User: The target is an RNA-binding protein from Alphaproteobacteria.

Target sequence: MSDRLRLDKWLWHARFFKTRGLAQDIIQSGRMRVNGDKIHKSSREIGKGDVLTFPQADRVRVIRVIGIPLRRGSAPEAQIHYEDLDPIPSRMPEDPDAVSFPPPDA

Starting nanobody, numbered sequentially along the chain: QVQLQESGGGLVQAGGSLRLSCAASGSIGGVILMGWYRQAPGKQRELVAAISRSGSTVYANSVKGRFTISRDNAANTVYLQMNSLKPEDTAVYYCNVEAPGPGLFVDDYWGQGTQVTVSS

Modelled complex:
Amino acid sequence: MSDRLRLDKWLWHARFFKTRGLAQDIIQSGRMRVNGDKIHKSSREIGKGDVLTFPQADRVRVIRVIGIPLRRGSAPEAQIHYEDLDPIPSRMPEDPDAVSFPPPDA
Amino acid sequence: QVQLQESGGGLVQAGGSLRLSCAASGSIGGVILMGWYRQAPGKQRELVAAISRSGSTVYANSVKGRFTISRDNAANTVYLQMNSLKPEDTAVYYCNVEAPGPGLFVDDYWGQGTQVTVSS
């Protein structure tokens, strides 16, 4: 019916945090934004179209909610429920023997 | 310490177009997300469109196909091209910039708002 879920459970199901408690800690610490609004309630419900900004590991993530994962499944299963708006660039070796190179001008 | 300068709002007839711009200046550690929000009287502020530093975009369903967000990364400027405007688009439009702060907190900055009025 309603495609909404508590933010802490959503983050755990979508595999952004290993446990629901870690998700709750981040939210309650004031490091979570939903659609630009700082929130502290881990029970805040979110749904499709919401944009989440939060720290994970050593960077800030920007995530659009696409769907509601019904369970904490595999990473590929989780990834269909969100879009990463600021993804980490893939590793792409430009030269197989060298890692130093001048920055591209363009 | 960050300043946002909005421009481009005004009065326009239904079916018309406006282009909003918002330039961010000052010391920003790196812009993560720039976007536009709007608030009509008596309503909650809602996301209209946002663009990440990688160029990924998000639109509210009510504006898809009519509005286009873009940015000039060198100038830390975000634009909102608003076409096929409807009276329902009447609101104050706010620019928002999100950037990383200390301890991985996200600092946000808001413009003063610019009025968009669409008459029928």

Reply: All structures and binding effects here are computed predictions rather than laboratory measurements.

User: Is predicted binding gained or reduced with Ser56Ile + Leu104His + Phe105Gln in the nanobody?

Reply: Reduced, so the starting sequence remains the working design. Ser56 in CDR2 rests against target Leu85, while in CDR3 Leu104 lies against target Pro55, Asp58 and Arg59, and Phe105 against target Gly30 and Arg31. The mutant cannot be placed reliably. Making those greasy CDR3 side chains polar may cost packing, but no replacement can be blamed individually.

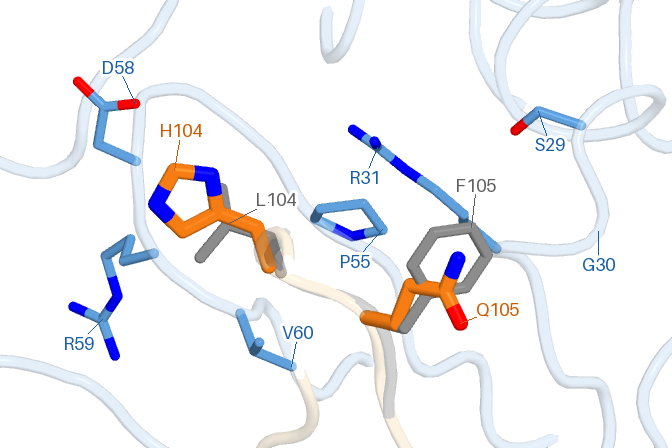
Leu104His + Phe105Gln near target Gly30, Arg31, Pro55, Asp58 and Arg59, with old side chains gray, new ones orange and target residues blue. Throughout, dashed lines are the polar contacts of just the one model drawn; the text follows the consensus of the predictions, so the two can differ.

User: Does Ser56Ile alone weaken or strengthen the modelled grip?

Reply: It strengthens it, and this becomes the working design. Isoleucine keeps the contact with target Leu85 and also reaches target Pro87, although binder Val58 slips off target Val51. A larger hydrocarbon side chain probably covers this nonpolar patch better than serine does.

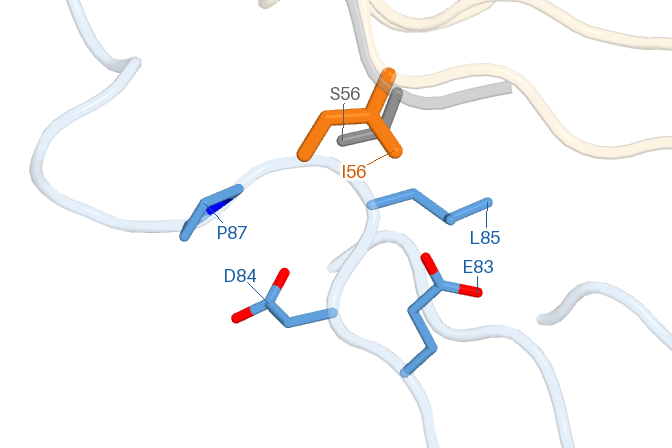
Ser56Ile beside target Leu85 and Pro87.

User: Is Leu33Phe + Phe105Asn harmful or helpful?

Reply: Very harmful to predicted binding, so it is dropped. Leu33 in CDR1 sits against target Val62 and Phe105 against target Arg31, but the mutant has no dependable binding position. A ring might crowd the valine, or asparagine might cover the arginine poorly.

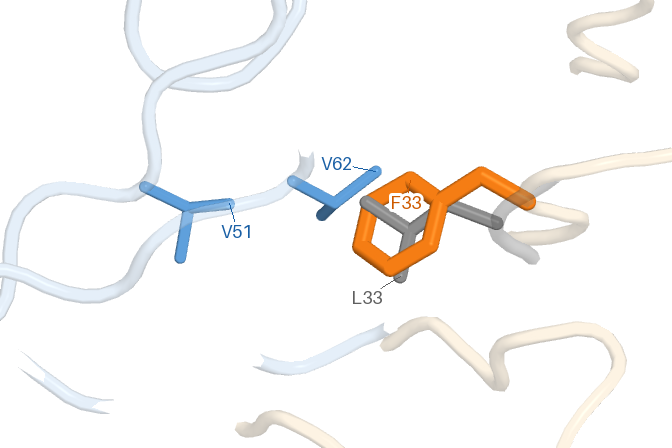
Leu33Phe near target Val51 and Val62.

User: Would you expect Gly103Asn to loosen the hold?

Reply: No, the predicted hold is about the same, and glycine stays. The backbone of Gly103 in CDR3 hydrogen-bonds to target Arg31, whereas asparagine only grazes that residue. This suggests the bond is dispensable.

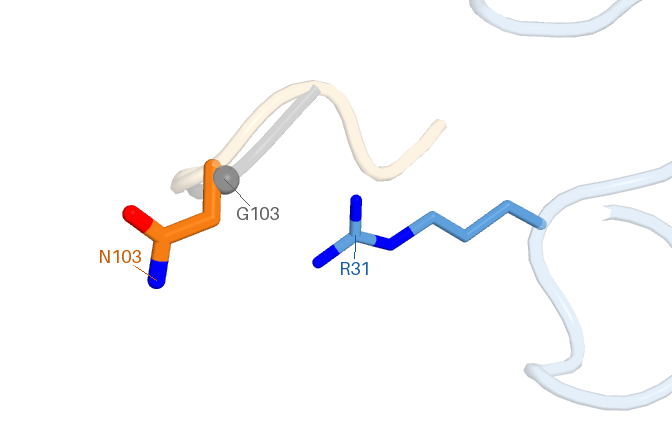
Gly103Asn next to target Arg31.

User: If Val106Gly were made, would modelled binding suffer?

Reply: Yes, severely, so valine stays. This CDR3 residue nestles against target Arg33, Thr53 and Val60, and its backbone hydrogen-bonds to Arg33. With glycine, no convincing complex emerges. Removing the side chain probably leaves a hollow and makes the loop more flexible.

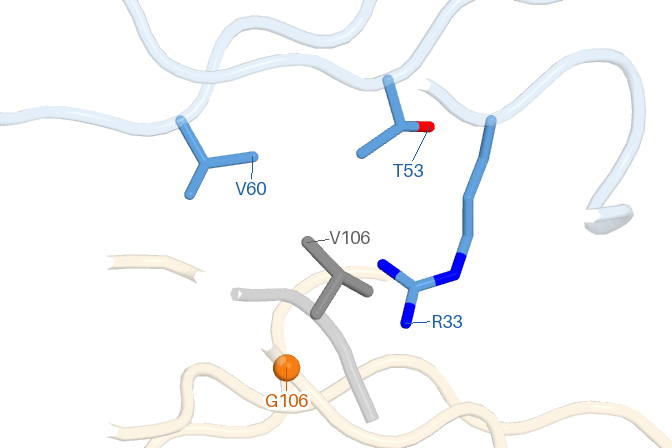
Val106Gly among target Arg33, Thr53 and Val60.

User: Does Glu98Arg gain or lose predicted binding?

Reply: It loses binding and is set aside. Glu98 in CDR3 both hydrogen-bonds to target Thr53 and presses against it. Arginine keeps a hydrogen bond but not the close fit, and binder Ser52 loses its packing with target Leu85. A positive charge may also be unwelcome near target Arg33.

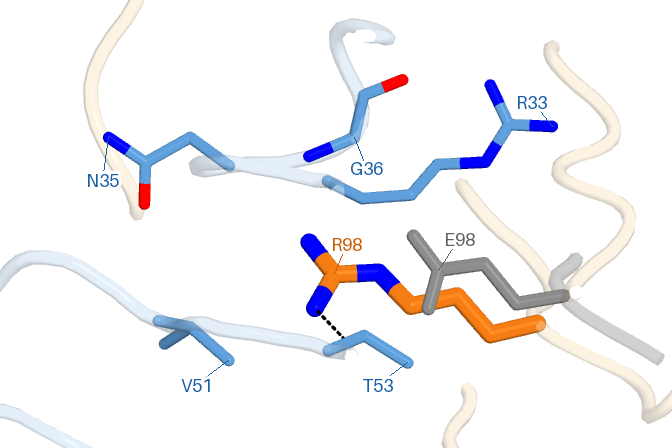
Glu98Arg near target Arg33 and Thr53.

User: Would Ser54Lys + Asp107Glu + Asp108His weaken or strengthen the computed grip?

Reply: Weaken it greatly, so none is kept. Ser54 in CDR2 only brushes target Leu85, Asp86 and Pro87, and Asp107 in CDR3 hardly meets target Arg33. Asp108, however, forms a salt bridge with Arg33. The mutant's placement is uncertain, and removing that charge pair is a plausible cause, though it is not tested alone.

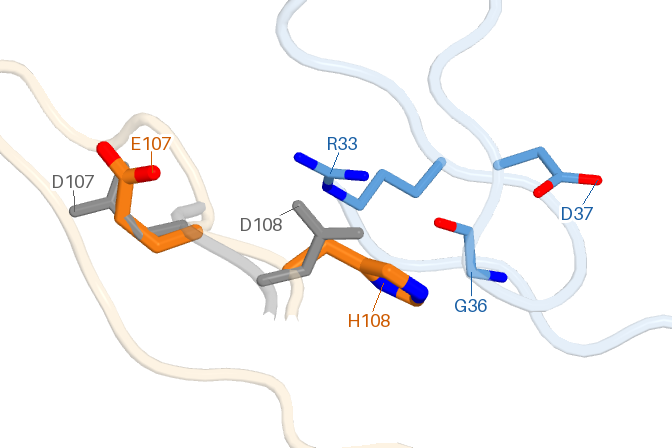
Asp107Glu + Asp108His near target Arg33, Gly36 and Asp37.

User: Does Ser52Trp help or harm?

Reply: It harms predicted binding badly, and serine stays. Ser52 in CDR2 tucks against target Leu85 and hydrogen-bonds to its backbone. Tryptophan yields no reliable complex, probably because it lacks the hydroxyl and is too bulky for so close an approach.

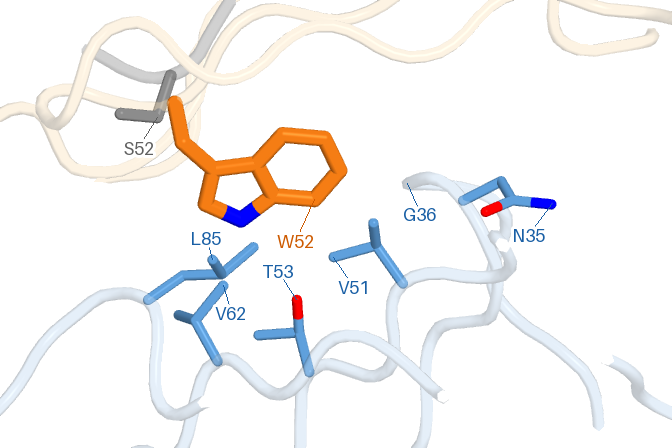
Ser52Trp near target Val51, Val62 and Leu85.

User: Should Ile56Leu be expected to loosen the hold?

Reply: No, the modelled hold is essentially unchanged, so isoleucine remains. Leucine covers the same target Leu85 and Pro87, and binder Val58 regains target Val51. The exact branching seems to matter little here.

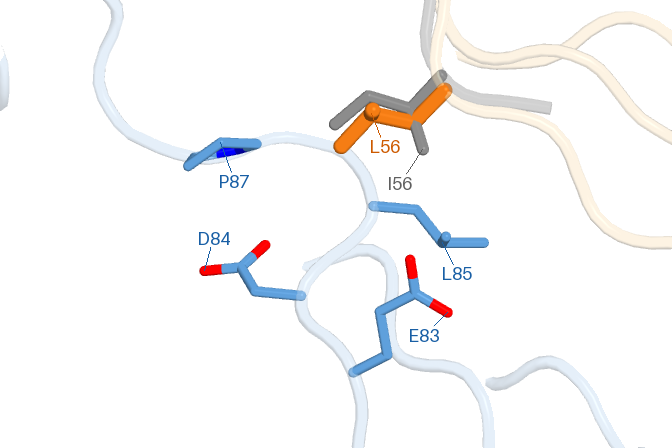
Ile56Leu beside target Leu85 and Pro87.

User: Would binding suffer with Ile56Arg?

Reply: No, it is predicted to hold steady, and again isoleucine remains. Arginine still lies along target Leu85 and Pro87, and adds a hydrogen bond to the backbone of target Asp84 without clear benefit. Its hydrocarbon stem can apparently stand in for a greasy side chain.

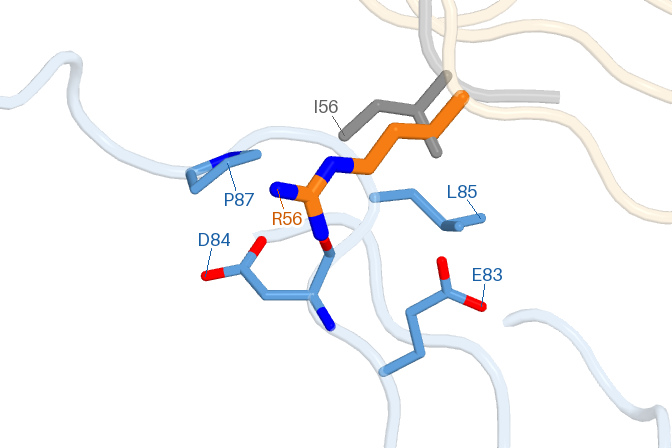
Ile56Arg beside target Asp84, Leu85 and Pro87.

User: Is computed binding gained or reduced with Ser54Arg + Phe105Trp?

Reply: Gained, and both enter the working design. Where serine only skimmed the surface, Arg54 forms a salt bridge with target Asp86 and hydrogen-bonds to the backbone of target Pro87. Trp105 keeps phenylalanine's contact with target Arg31 and extends to target Gly30. Charge pairing and a broader ring could each contribute.

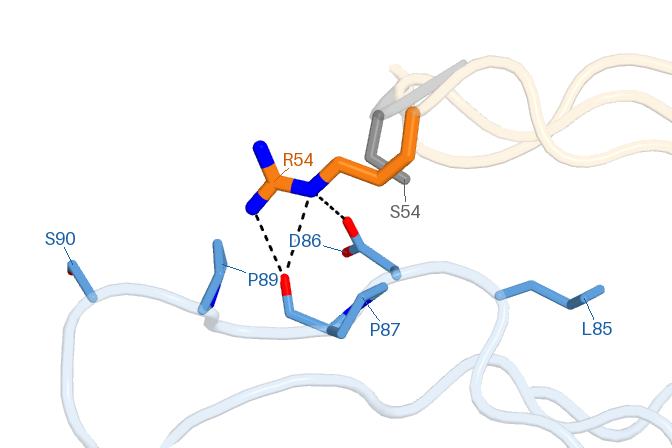
Ser54Arg near target Asp86, Pro87 and Pro89.

User: Does Arg54Leu strengthen or weaken the predicted grip?

Reply: It weakens it, so arginine stays. Leucine touches target Asp86 and Pro87 but can form neither the salt bridge nor the hydrogen bond. Arginine's charged tip therefore seems to offer something that bulk alone does not.

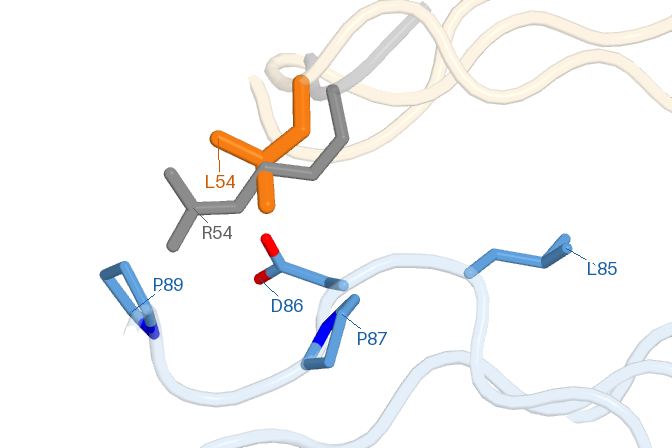
Arg54Leu beside target Asp86 and Pro87.

User: Is Leu33Val + Gly103Asp helpful or harmful?

Reply: Strongly harmful in the predictions, and it is discarded. Leu33 contacts target Val62, while Gly103 now scarcely meets target Arg31. The mutant finds no trustworthy placement. Valine may be too short to reach its partner, though the new negative charge could also be responsible.

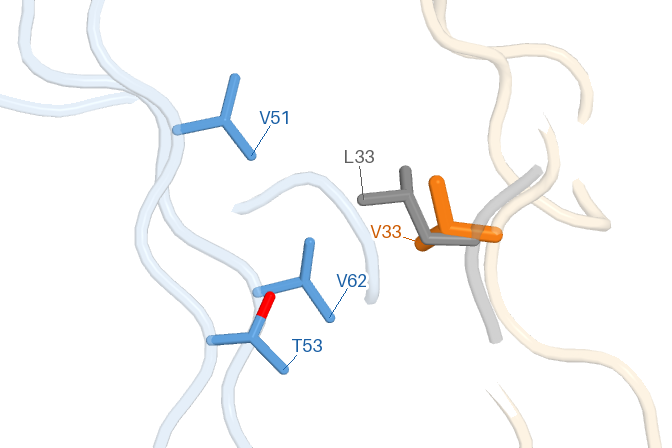
Leu33Val near target Val51, Thr53 and Val62, with the mutant laid onto the earlier design's pose.

User: Would you expect Pro100Ala to loosen the hold?

Reply: No, it tightens the modelled hold and joins the working design. Proline in CDR3 only grazes target Val60, whereas alanine settles against it, and binder framework Trp110 gains contact with target Gly36. Removing the rigid ring may let the loop sit closer.

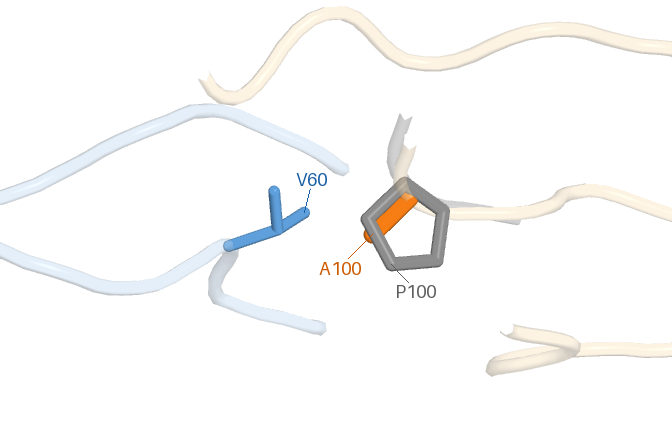
Pro100Ala beside target Val60.

User: If Arg54Glu + Trp105Thr were made, would predicted binding suffer?

Reply: Yes, and neither is kept. Arg54 pairs with target Asp86 and touches target Pro87 and Pro89, while glutamate puts a negative charge beside that aspartate. Thr105 gives up tryptophan's contact with target Arg31 and just brushes target Val60. Binder Asp108 also loses packing with target Arg33. Repulsion and lost coverage may both matter.

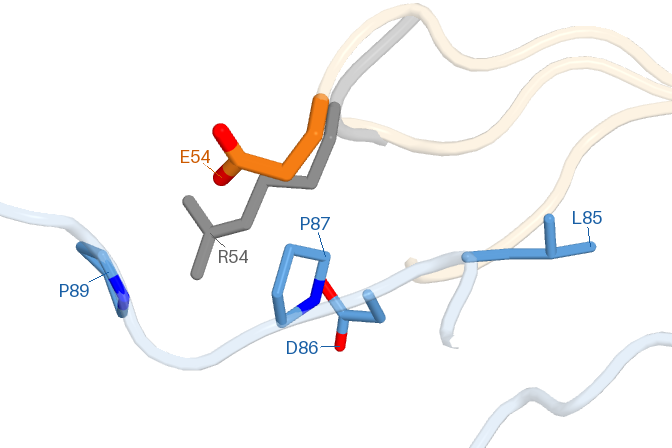
Arg54Glu near target Asp86, Pro87 and Pro89.

User: Is modelled binding gained or reduced with Val31Ala + Met34Ala + Val106Ile?

Reply: Gained, and all are carried forward. Positions 31 and 34 in CDR1 have no lasting target contact before or after. Ile106 keeps valine's backbone hydrogen bond to target Arg33 and its packing with target Arg33, Thr53 and Val60. It may fill that space better, but the alanines could instead act through loop shape.

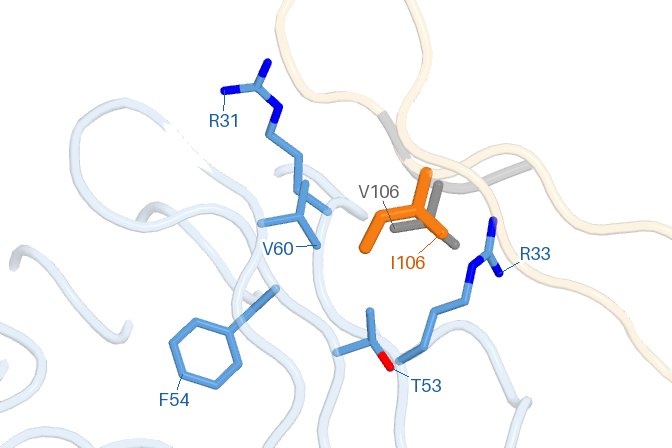
Val106Ile among target Arg33, Thr53 and Val60.

User: Does Ala99Phe weaken or strengthen the grip?

Reply: It strengthens the predicted grip and enters the working design. Neither side chain at this CDR3 position touches the target consistently, so the contacts do not explain the gain.

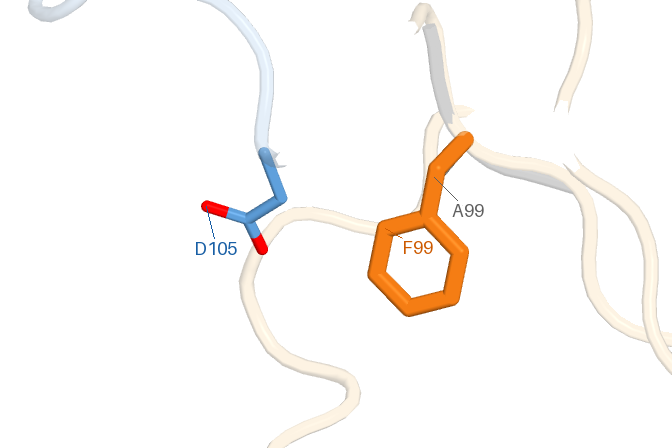
Ala99Phe shown with target Asp105.

User: Is Ser52Asp + Glu98Ile + Ile106Thr harmful or helpful?

Reply: Very harmful to computed binding, so it is dropped. Asp52 loses serine's hydrogen bond to target Leu85 and sits near the like-charged target Asp86. Ile98 cannot hydrogen-bond to target Thr53 and hardly reaches it. Thr106 still touches target Thr53 and Val60 and hydrogen-bonds to target Arg33, but no longer packs against the arginine. The nanobody shifts, making some new contacts while its Tyr37, Leu47 and Arg54 lose others. No single replacement can be assigned the blame.

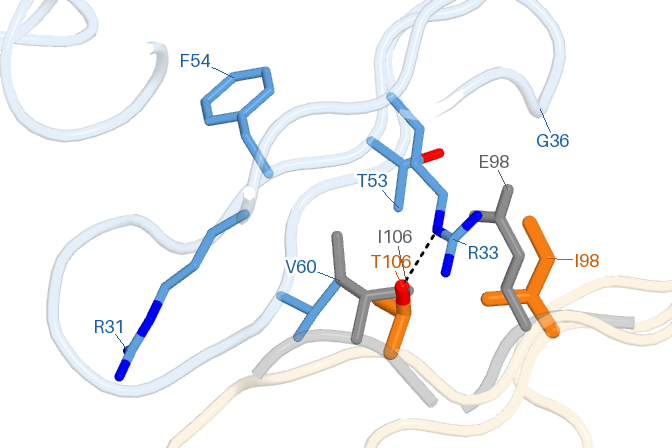
Glu98Ile + Ile106Thr near target Arg33, Thr53 and Val60.

User: Which design is best overall, and what does this target want?

Reply: The best carries Val31Ala + Met34Ala + Ser54Arg + Ser56Ile + Ala99Phe + Pro100Ala + Phe105Trp + Val106Ile. It is predicted to bind far better than the start, with a confidently modelled interface.

Final sequence: QVQLQESGGGLVQAGGSLRLSCAASGSIGGAILAGWYRQAPGKQRELVAAISRRGITVYANSVKGRFTISRDNAANTVYLQMNSLKPEDTAVYYCNVEFAGPGLWIDDYWGQGTQVTVSS

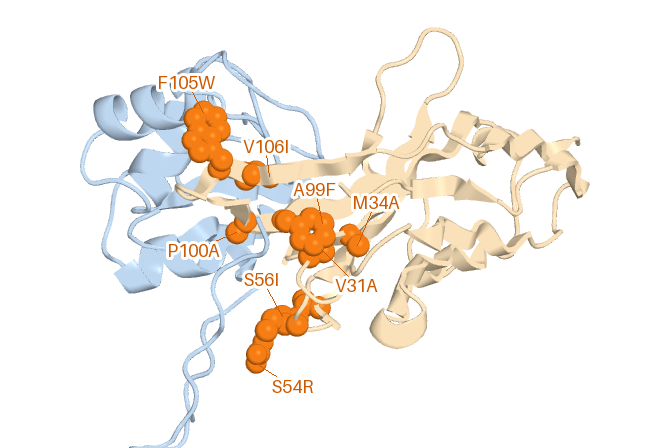
The whole final complex, with the target pale blue, the binder pale orange and side chains that differ from the start as orange spheres.

The predictions favor nonpolar cover over the target's strands. Binder Ile32 and Leu33 meet target Val62, Ala100 and Leu104 meet target Val60, and a branched hydrophobic residue at binder 106 fits against target Arg33, Thr53 and Val60. Phenylalanine at binder 99 is also favored, for reasons that remain unclear.

Along the target's loop from Leu85 to Pro87, they favor a small serine at binder 52, a longer side chain such as isoleucine, leucine or arginine at 56, and arginine at 54. In the final model Arg54 only packs against target Asp86, while binder Arg53 supplies the salt bridge.

Elsewhere, the favored design keeps binder Glu98 hydrogen-bonded to target Thr53, Asp108 paired with target Arg33, framework Arg45 paired with target Asp37, and an aromatic ring at 105 against target Arg31.

The predictions argue against tryptophan at binder 52, leucine at 54, arginine at 98 and glycine at 106. Acidic residues facing target Asp86, polar residues at binder 104 or 105, and replacing Leu33 or Asp108 also look unfavorable, though that evidence comes only from combined replacements.